# A helical minibinder on a DUF5082 protein

The binder covers a long, mostly helical surface of its target, a DUF5082 domain-containing protein from Bacillus coahuilensis. Aromatic and aliphatic side chains run along this surface among polar and charged ones, with a loop at one end. The binder, 63 residues long, lays two helices against it.

Target sequence: MERQLKRRKYLAEAETLEQYVRQLQRSMDDFQDSAVLFQTAHRDYTPGWTGQARDAYESTISELEKSESIVHTVYEELVAEVHEEMDRLRSKAEGLR

Starting binder sequence: MKKEKLDEALEDYDDALDKYVDIFAAGIEEAPEEEREKAKRTLEEAKAARDEAKEAIDRIISL

Structure prediction before any mutation:
Amino acid sequence: MERQLKRRKYLAEAETLEQYVRQLQRSMDDFQDSAVLFQTAHRDYTPGWTGQARDAYESTISELEKSESIVHTVYEELVAEVHEEMDRLRSKAEGLR
Amino acid sequence: MKKEKLDEALEDYDDALDKYVDIFAAGIEEAPEEEREKAKRTLEEAKAARDEAKEAIDRIISL
Repeated sequence: MERQLKRRKYLAEAETLEQYVRQLQRSMDDFQDSAVLFQTAHRDYTPGWTGQARDAYESTISELEKSESIVHTVYEELVAEVHEEMDRLRSKAEGLR
Repeated sequence: MKKEKLDEALEDYDDALDKYVDIFAAGIEEAPEEEREKAKRTLEEAKAARDEAKEAIDRIISL
């Protein structure tokens, strides 16, 4: 009885983490879609600035692209960490069968 | 967990986005009316979509 309850708790925790990742994935897909819209706005119109003003503008675009890449990298790391925890929980439950 | 790293990365992105939006908005004020209106609409749609997505992510990682 107590062993069966502990097993079910581990499986429930793993399921909660799986739902967490699914929600996060949907929101990150929306985030990526919005980044594409900003890239489209930039391609549709580039100000006619030259010299230092043009350099500053291009620097903000480069900084934005770099920041987006970091967001995606850290997101992938978080997803991997959650999957590892799910695997640990499921292994603990298997040992209690 | 890396939730704090993701939150920090999103804040850095918002800071970079604010700078881009400010400069881009100044640039399109010199554009012809038709191009200016289209660029403004696209920028507003993109920002609204990004704000909504970031709020959803922030809620999820706060759990």

All structures and effects on binding described here come from computer prediction, and none from a laboratory measurement. Each mutant carries one or more swaps in the binder and is compared with its parent, the current lead, which at first is the starting design.

## The binder's N-terminal end and its neighbours

Q: Binder Lys2 rests against target Glu77 and Leu78 and makes a backbone hydrogen bond to Glu81. What does p.Lys2Pro do?

A: Predicted binding is essentially unchanged, and the swap is not kept. Proline lies against target Leu78 and Glu81 without the hydrogen bond, which suggests that bond is dispensable.

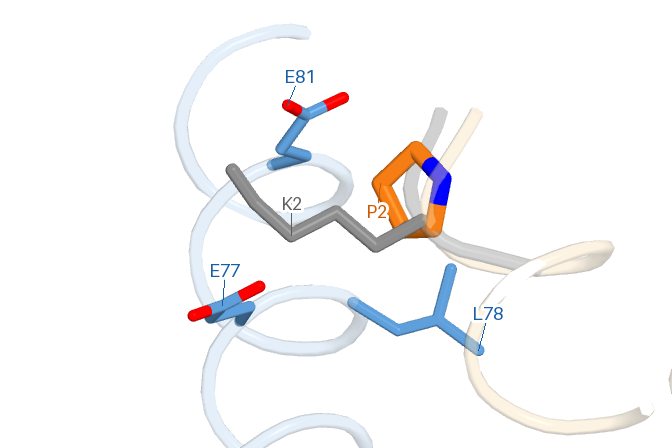
The p.Lys2Pro swap, with the old side chain in gray, the new one in orange, and target Glu77, Leu78 and Glu81 in blue. The close-ups each come from a single predicted structure, whose polar contacts are dashed; only those that persist from model to model count as bonds in the text.

Q: Binder Ala9 touches target Val71, Leu10 touches target Phe31 and Val71, and Glu45 grazes target Leu37. How do p.Ala9Gln, p.Leu10Arg and p.Glu45Ile fare together?

A: The set is predicted to be harmless, but does not displace the current lead. Arg10 finds no lasting partner, while Gln9 meets target Ile70 and Ile45 meets target Ala41. Gains may offset losses.

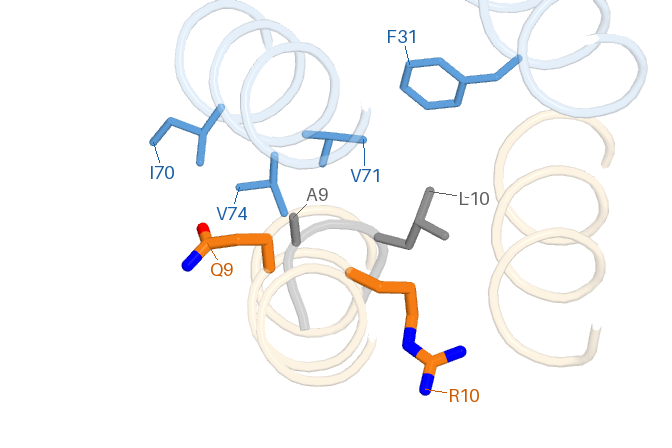
The p.Ala9Gln and p.Leu10Arg swaps with target Phe31, Ile70, Val71 and Val74.

Q: Met1, at the binder's tip, leans on target Leu78 and Glu81. What follows from p.Met1Val?

A: This mutant is predicted to bind worse and is dropped. Valine makes no consistent target contact, probably because its shorter side chain lacks methionine's reach.

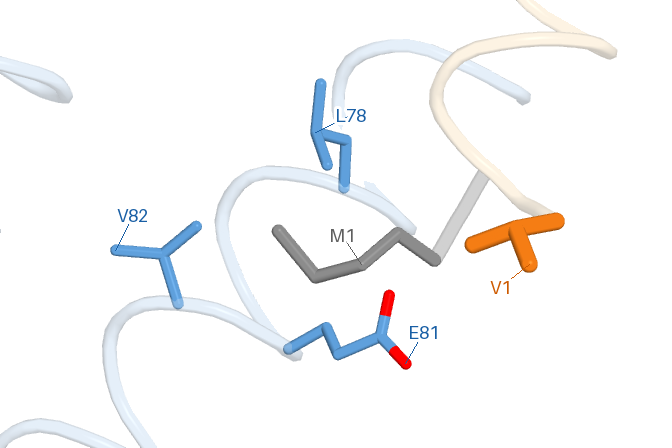
The p.Met1Val swap with target Leu78, Glu81 and Val82.

Q: Binder Leu6 sits on target Val74 and Tyr75, Ala9 on target Val71, and Ile60 on target Tyr20, Gln23 and Leu24. What about p.Leu6Thr, p.Ala9Trp and p.Ile60Tyr?

A: The calculation strongly disfavors them, and they are discarded. The binder cannot be placed reliably. Lost hydrophobic packing or crowding by the new rings could be responsible, but no swap is isolated.

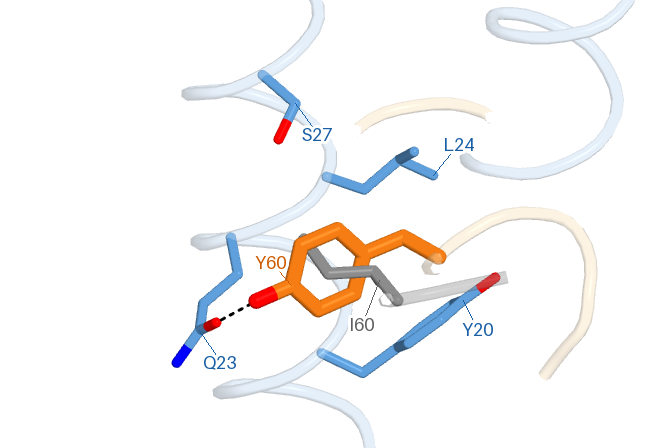
The p.Ile60Tyr swap with target Tyr20, Gln23, Leu24 and Ser27.

## The central helical face and the adjoining loop

Q: Leu17, in the binder's first helix, contacts target Phe38 and Leu64. How does p.Leu17Tyr compare?

A: It is about level by the score and is not adopted. Tyrosine keeps both partners, so its ring can apparently supply the nonpolar surface that leucine offers.

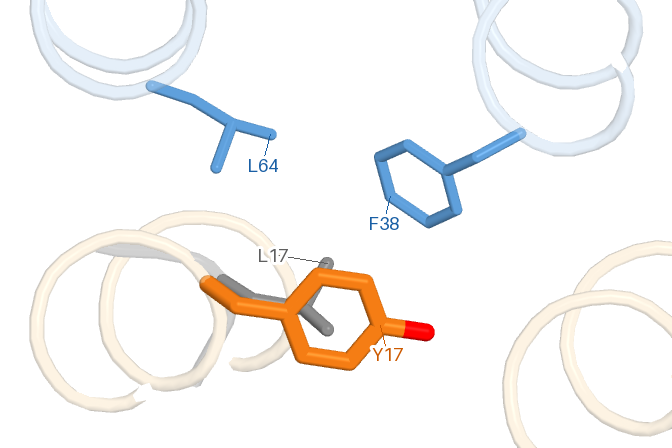
The p.Leu17Tyr swap with target Phe38 and Leu64.

Q: Glu35, early in the binder's second helix, only brushes target Tyr45. What is the effect of p.Glu35Thr?

A: Predicted binding is greatly reduced, so Glu35 stays. No dependable arrangement of the complex emerges, which so faint a contact does not explain. Threonine's branched side chain might unsettle the helix.

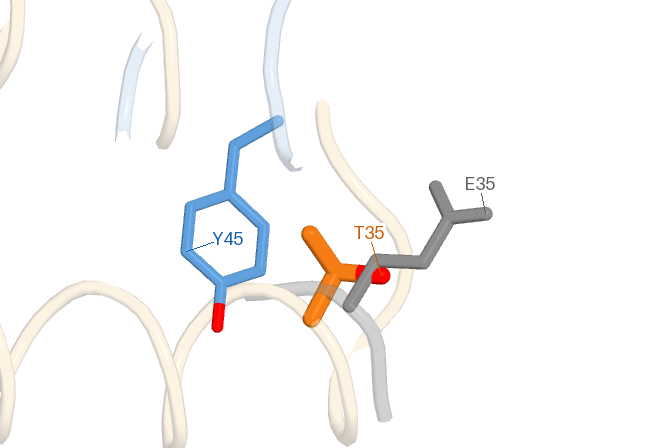
The p.Glu35Thr swap with target Tyr45.

Q: Asp12, in the binder's first helix, just reaches target Ser67. What happens with p.Asp12Tyr?

A: The calculation has no real preference, and the current lead stands. Tyrosine lies against target Glu63, Ser67 and Ile70 and hydrogen-bonds to Glu63. These contacts may do little more than replace interactions with water.

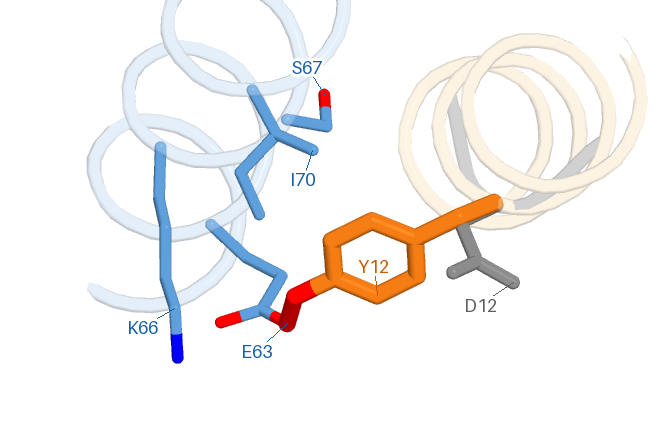
The p.Asp12Tyr swap with target Glu63, Lys66, Ser67 and Ile70.

Q: Binder Tyr20 nestles among target Phe38, Tyr57, Ile61 and Leu64, while Ala9 touches target Val71 and Ile28 touches target Tyr45. What comes of p.Ala9Ile, p.Tyr20Ser and p.Ile28Gly?

A: The mutant is far inferior by the score and is set aside. Its position on the target is uncertain. Removing the well-surrounded ring is a plausible cause, though glycine's flexibility or isoleucine's bulk could contribute.

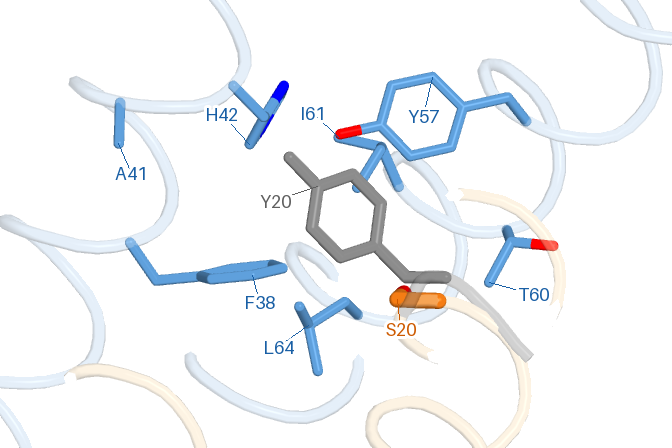
The p.Tyr20Ser swap with target residues including Phe38, Tyr57, Ile61 and Leu64.

Q: Arg50, in the binder's second helix, lies along target Phe31 and Phe38. What does p.Arg50Glu do?

A: The swap is predicted to be helpful, and this mutant becomes the current lead. Glutamate only skims target Phe31, Ser34 and Phe38, so direct contacts do not explain the gain. Removing the long arginine may let the helices settle differently.

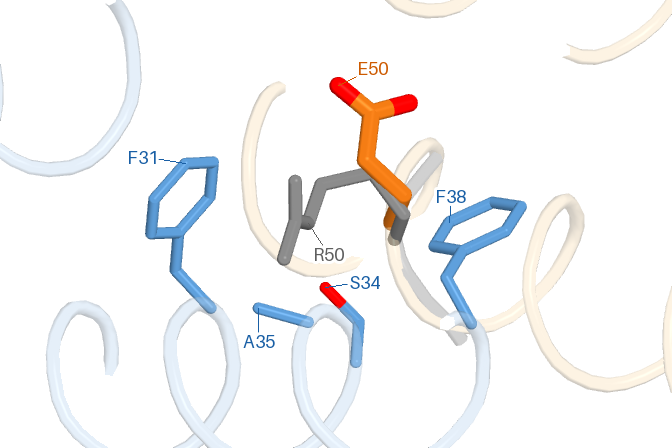
The p.Arg50Glu swap with target Phe31, Ser34, Ala35 and Phe38.

Q: Binder Tyr13 presses against target Phe31, Leu64, Ser67 and Glu68. How does p.Tyr13Val fare?

A: Predicted binding is improved, and Val13 joins Glu50 in the current lead. Valine keeps those partners except Leu64, and binder Lys19 gains a salt bridge to target Glu63. A compact nonpolar group may fit more easily here than a ring.

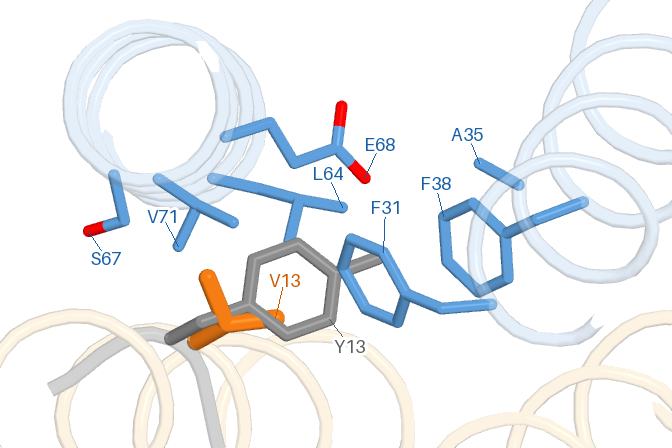
The p.Tyr13Val swap with target residues including Phe31, Leu64, Ser67 and Glu68.

Q: In the current lead, Ala31 in the binder's connecting loop has no stable target contact. What follows from p.Ala31Met?

A: It is disfavored by the calculation and is not kept. Methionine reaches target Tyr45 and Trp49, but binder Ala49 loses target Leu37 and Phe38. Gaining the loop may come at the expense of central packing.

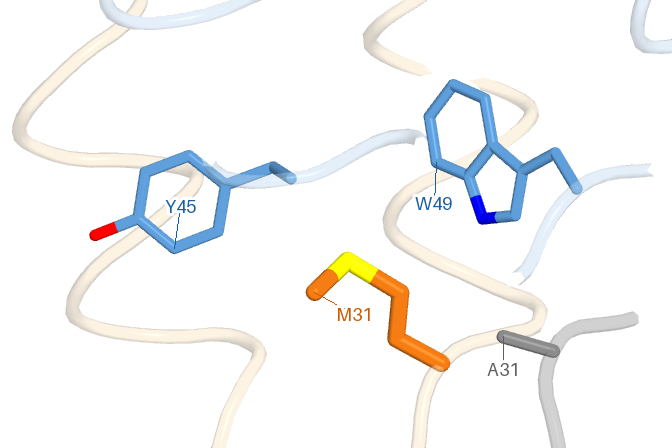
The p.Ala31Met swap with target Tyr45 and Trp49.

Q: Binder Val13 touches target Phe31, Ser67 and Glu68; binder Tyr20 touches target Phe38, Tyr57, Thr60 and Ile61; and Ile60 touches target Leu24, Ser27 and Met28. What about p.Val13Lys, p.Tyr20Lys and p.Ile60Val?

A: Together they are predicted to be very harmful, and none is retained. The modelled complex is too uncertain to assign contacts. Burying lysine charges against nonpolar surface is a likely cost, although individual effects cannot be separated.

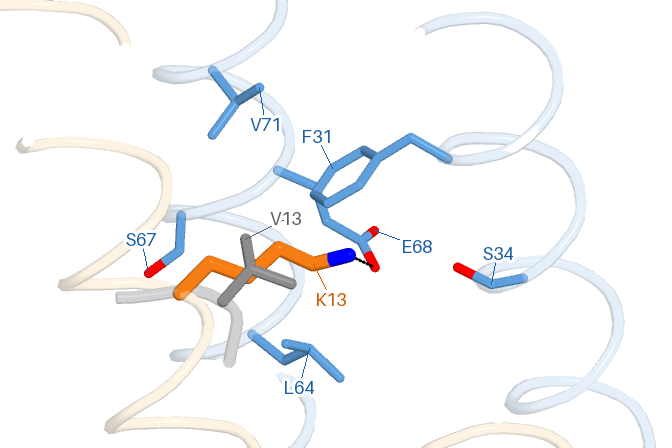
The p.Val13Lys swap with target residues including Phe31, Ser67 and Glu68.

## Around target Leu37 and Phe38

Q: Binder Lys3 contacts target Leu78, Glu45 sits near the similarly charged target Asp44, and Ala49 rests on target Leu37 and Phe38. How do p.Lys3Arg, p.Glu45Asn and p.Ala49Ile compare?

A: Predicted binding is reduced, so the current lead stays. Arg3 hydrogen-bonds to target Tyr20, Asn45 has no regular partner, and Ile49 adds target Ser34. Binder Ala46 loses target Phe38, perhaps because extra bulk nearby props the helix away, though any of the swaps could matter.

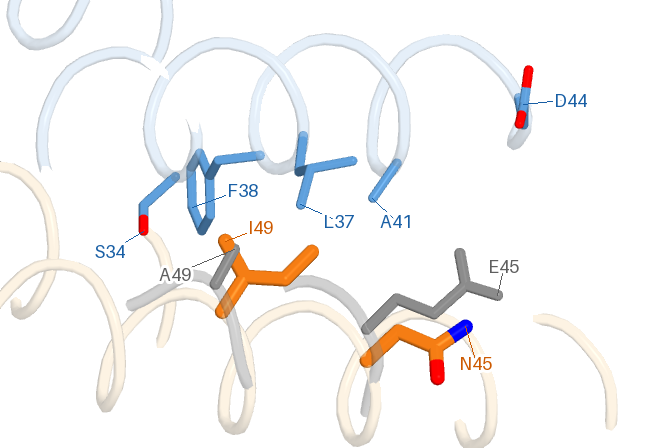
The p.Ala49Ile and p.Glu45Asn swaps with target Ser34, Leu37, Phe38, Ala41 and Asp44.

Q: Binder Leu17 still bridges target Phe38 and Leu64. What is the effect of p.Leu17Gln?

A: The mutant is predicted to bind much worse and is dropped. Glutamine touches the same pair, but binder Phe24 loses target Trp49 and Tyr57. Since leucine and tyrosine both serve here, the likely problem is a polar amide against hydrophobic side chains.

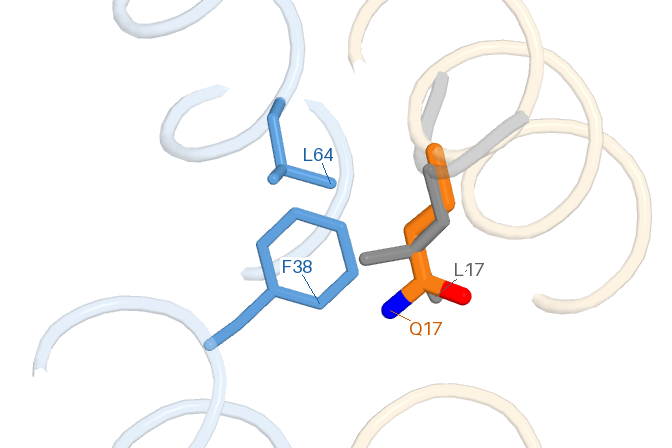
The p.Leu17Gln swap with target Phe38 and Leu64.

Q: Binder Val13 meets target Phe31, Ser67 and Glu68; Ala49 meets target Leu37 and Phe38; and Ile60 meets target Leu24, Ser27 and Met28. What comes of p.Val13Thr, p.Ala49Arg and p.Ile60Met?

A: By the score this mutant is far inferior, and it is discarded. Thr13 keeps target Phe31 and hydrogen-bonds to Ser67, Arg49 trades its hydrophobic partners for target Ser34, and Met60 lies on target Tyr20, Gln23 and Leu24. Weaker nonpolar packing may outweigh the new bond, but no single swap can be blamed.

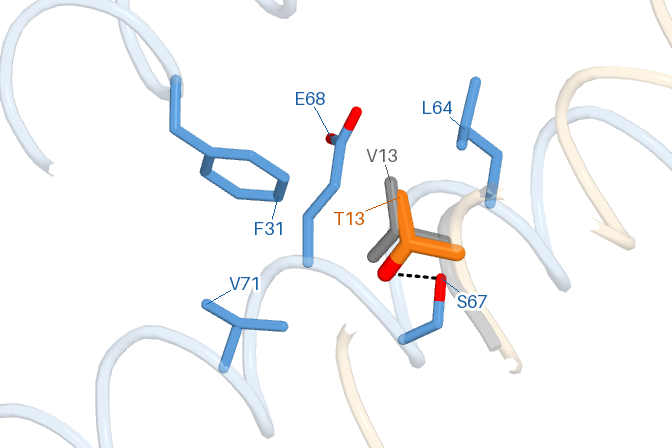
The p.Val13Thr swap with target Phe31, Leu64, Ser67, Glu68 and Val71.

Q: Val21, in the binder's first helix, now lacks a consistent target partner. What happens with p.Val21Ile?

A: Predicted binding is about the same, and valine stays. Isoleucine merely grazes target Phe38, probably too lightly to matter.

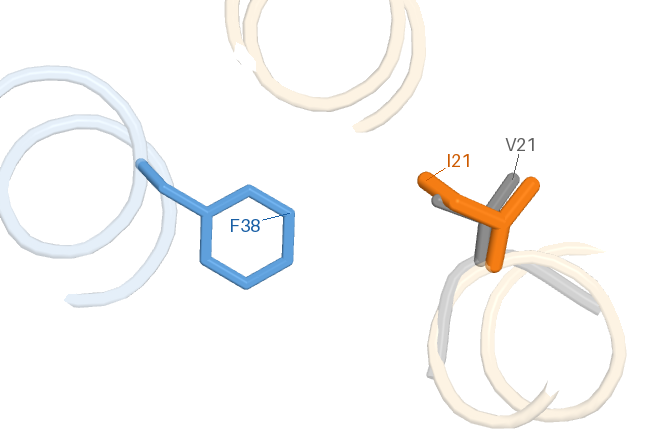
The p.Val21Ile swap with target Phe38.

## The target's loop and polar flanks

Q: Binder Ala16 touches target Glu63 and Leu64, Ala31 has no lasting contact, and Ala46 touches target Phe38. How do p.Ala16Leu, p.Ala31Met and p.Ala46Arg fare together?

A: The calculation favors this mutant, which becomes the current lead. Leu16 keeps alanine's partners, Met31 lies on target Thr46 and Trp49, and Arg46 touches target Ala41 and forms a salt bridge with Asp44. Binder Glu30 also gains a hydrogen bond to target Trp49. Because p.Ala31Met alone is disfavored, the gain presumably comes from one or both of its companions or from the combination.

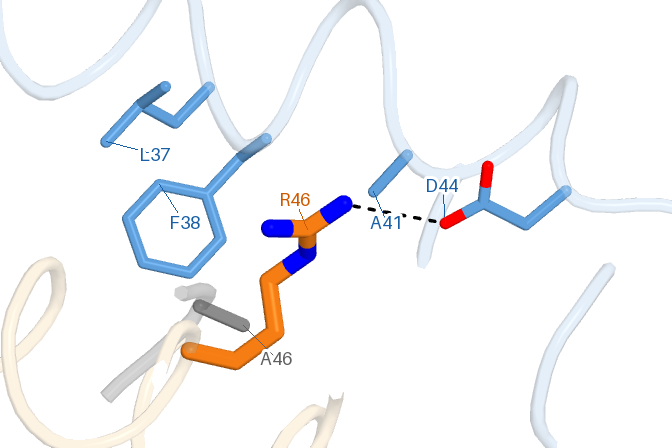
The p.Ala46Arg swap with target Leu37, Phe38, Ala41 and Asp44.

Q: Glu52, in the binder's second helix, lightly touches target Ser34. What does p.Glu52Leu do?

A: It is predicted to be harmless but brings no gain, and is not kept. Leucine only skims target Ser34 and Leu37. Binder Arg59 gains a hydrogen bond to target Ser27 while binder Arg46 loses its salt bridge, changes that may cancel.

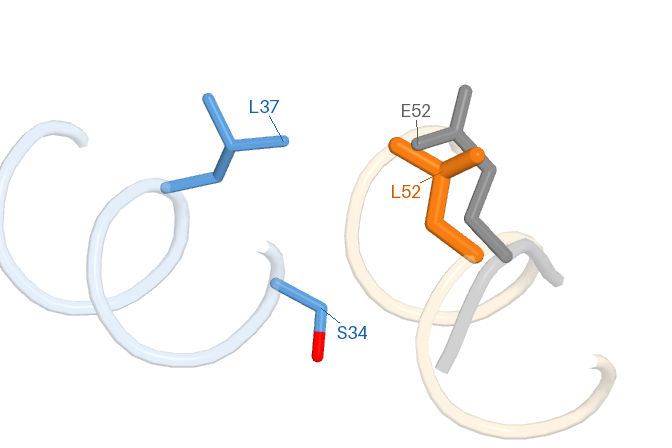
The p.Glu52Leu swap with target Ser34 and Leu37.

Q: Binder Asp12 remains in faint contact with target Ser67. What follows from p.Asp12Asn?

A: Predicted binding is effectively unchanged, and the current lead holds. Asparagine hydrogen-bonds to target Ser67, while the salt bridge of binder Arg46 disappears. As with tyrosine here, an added bond seems to bring little net benefit.

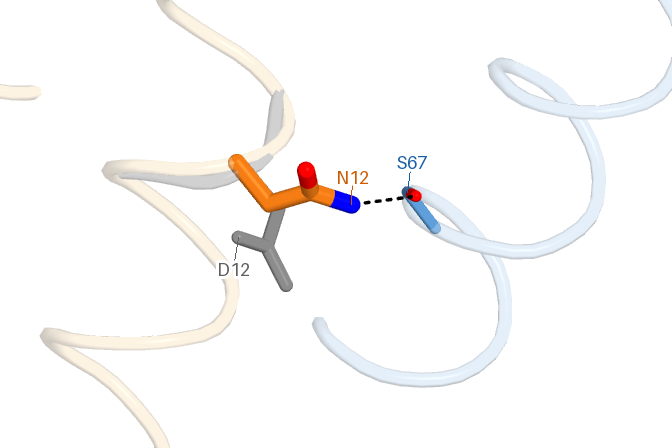
The p.Asp12Asn swap with target Ser67.

## The interface as a whole

The best design overall carries p.Tyr13Val, p.Ala16Leu, p.Ala31Met, p.Ala46Arg and p.Arg50Glu. It is predicted to bind far better than the starting design, and its interface is modelled with confidence.

Final binder sequence: MKKEKLDEALEDVDDLLDKYVDIFAAGIEEMPEEEREKAKRTLEERKAAEDEAKEAIDRIISL

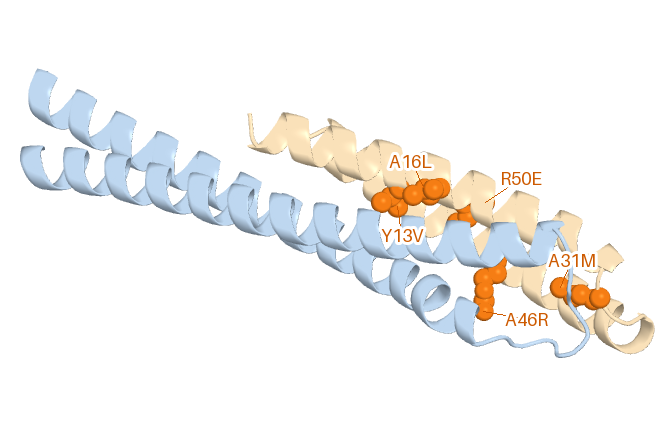
The final complex, with the target in pale blue, the binder in pale orange, and side chains that differ from the start as orange spheres.

The predictions favor a hydrophobic strip sized to fit target Phe31, Phe38, Tyr57 and Leu64. At binder position 13, compact valine is preferred to tyrosine. Position 17 takes leucine or tyrosine, but not glutamine. Binder Tyr20, Ala49 and Ile60 look worth preserving as an aromatic anchor, a small packing residue and a branched hydrophobe, although that evidence comes only from combined swaps. Beside the strip, glutamate is favored over arginine at binder position 50.

At the target's loop, the favored design surrounds Trp49 with binder Phe24, Glu30 and Met31, but that methionine is favored only in the company of binder Leu16 and Arg46. The arginine's salt bridge to target Asp44 can be lost with little predicted effect, and binder positions 2, 12, 21 and 52 tolerate the swaps tried.

The calculations argue against putting polar or charged groups into the hydrophobic centre, shortening binder Met1 to valine, or replacing binder Glu35 with threonine. Overall, they favor side chains of suitable size and polarity over those that simply add contacts.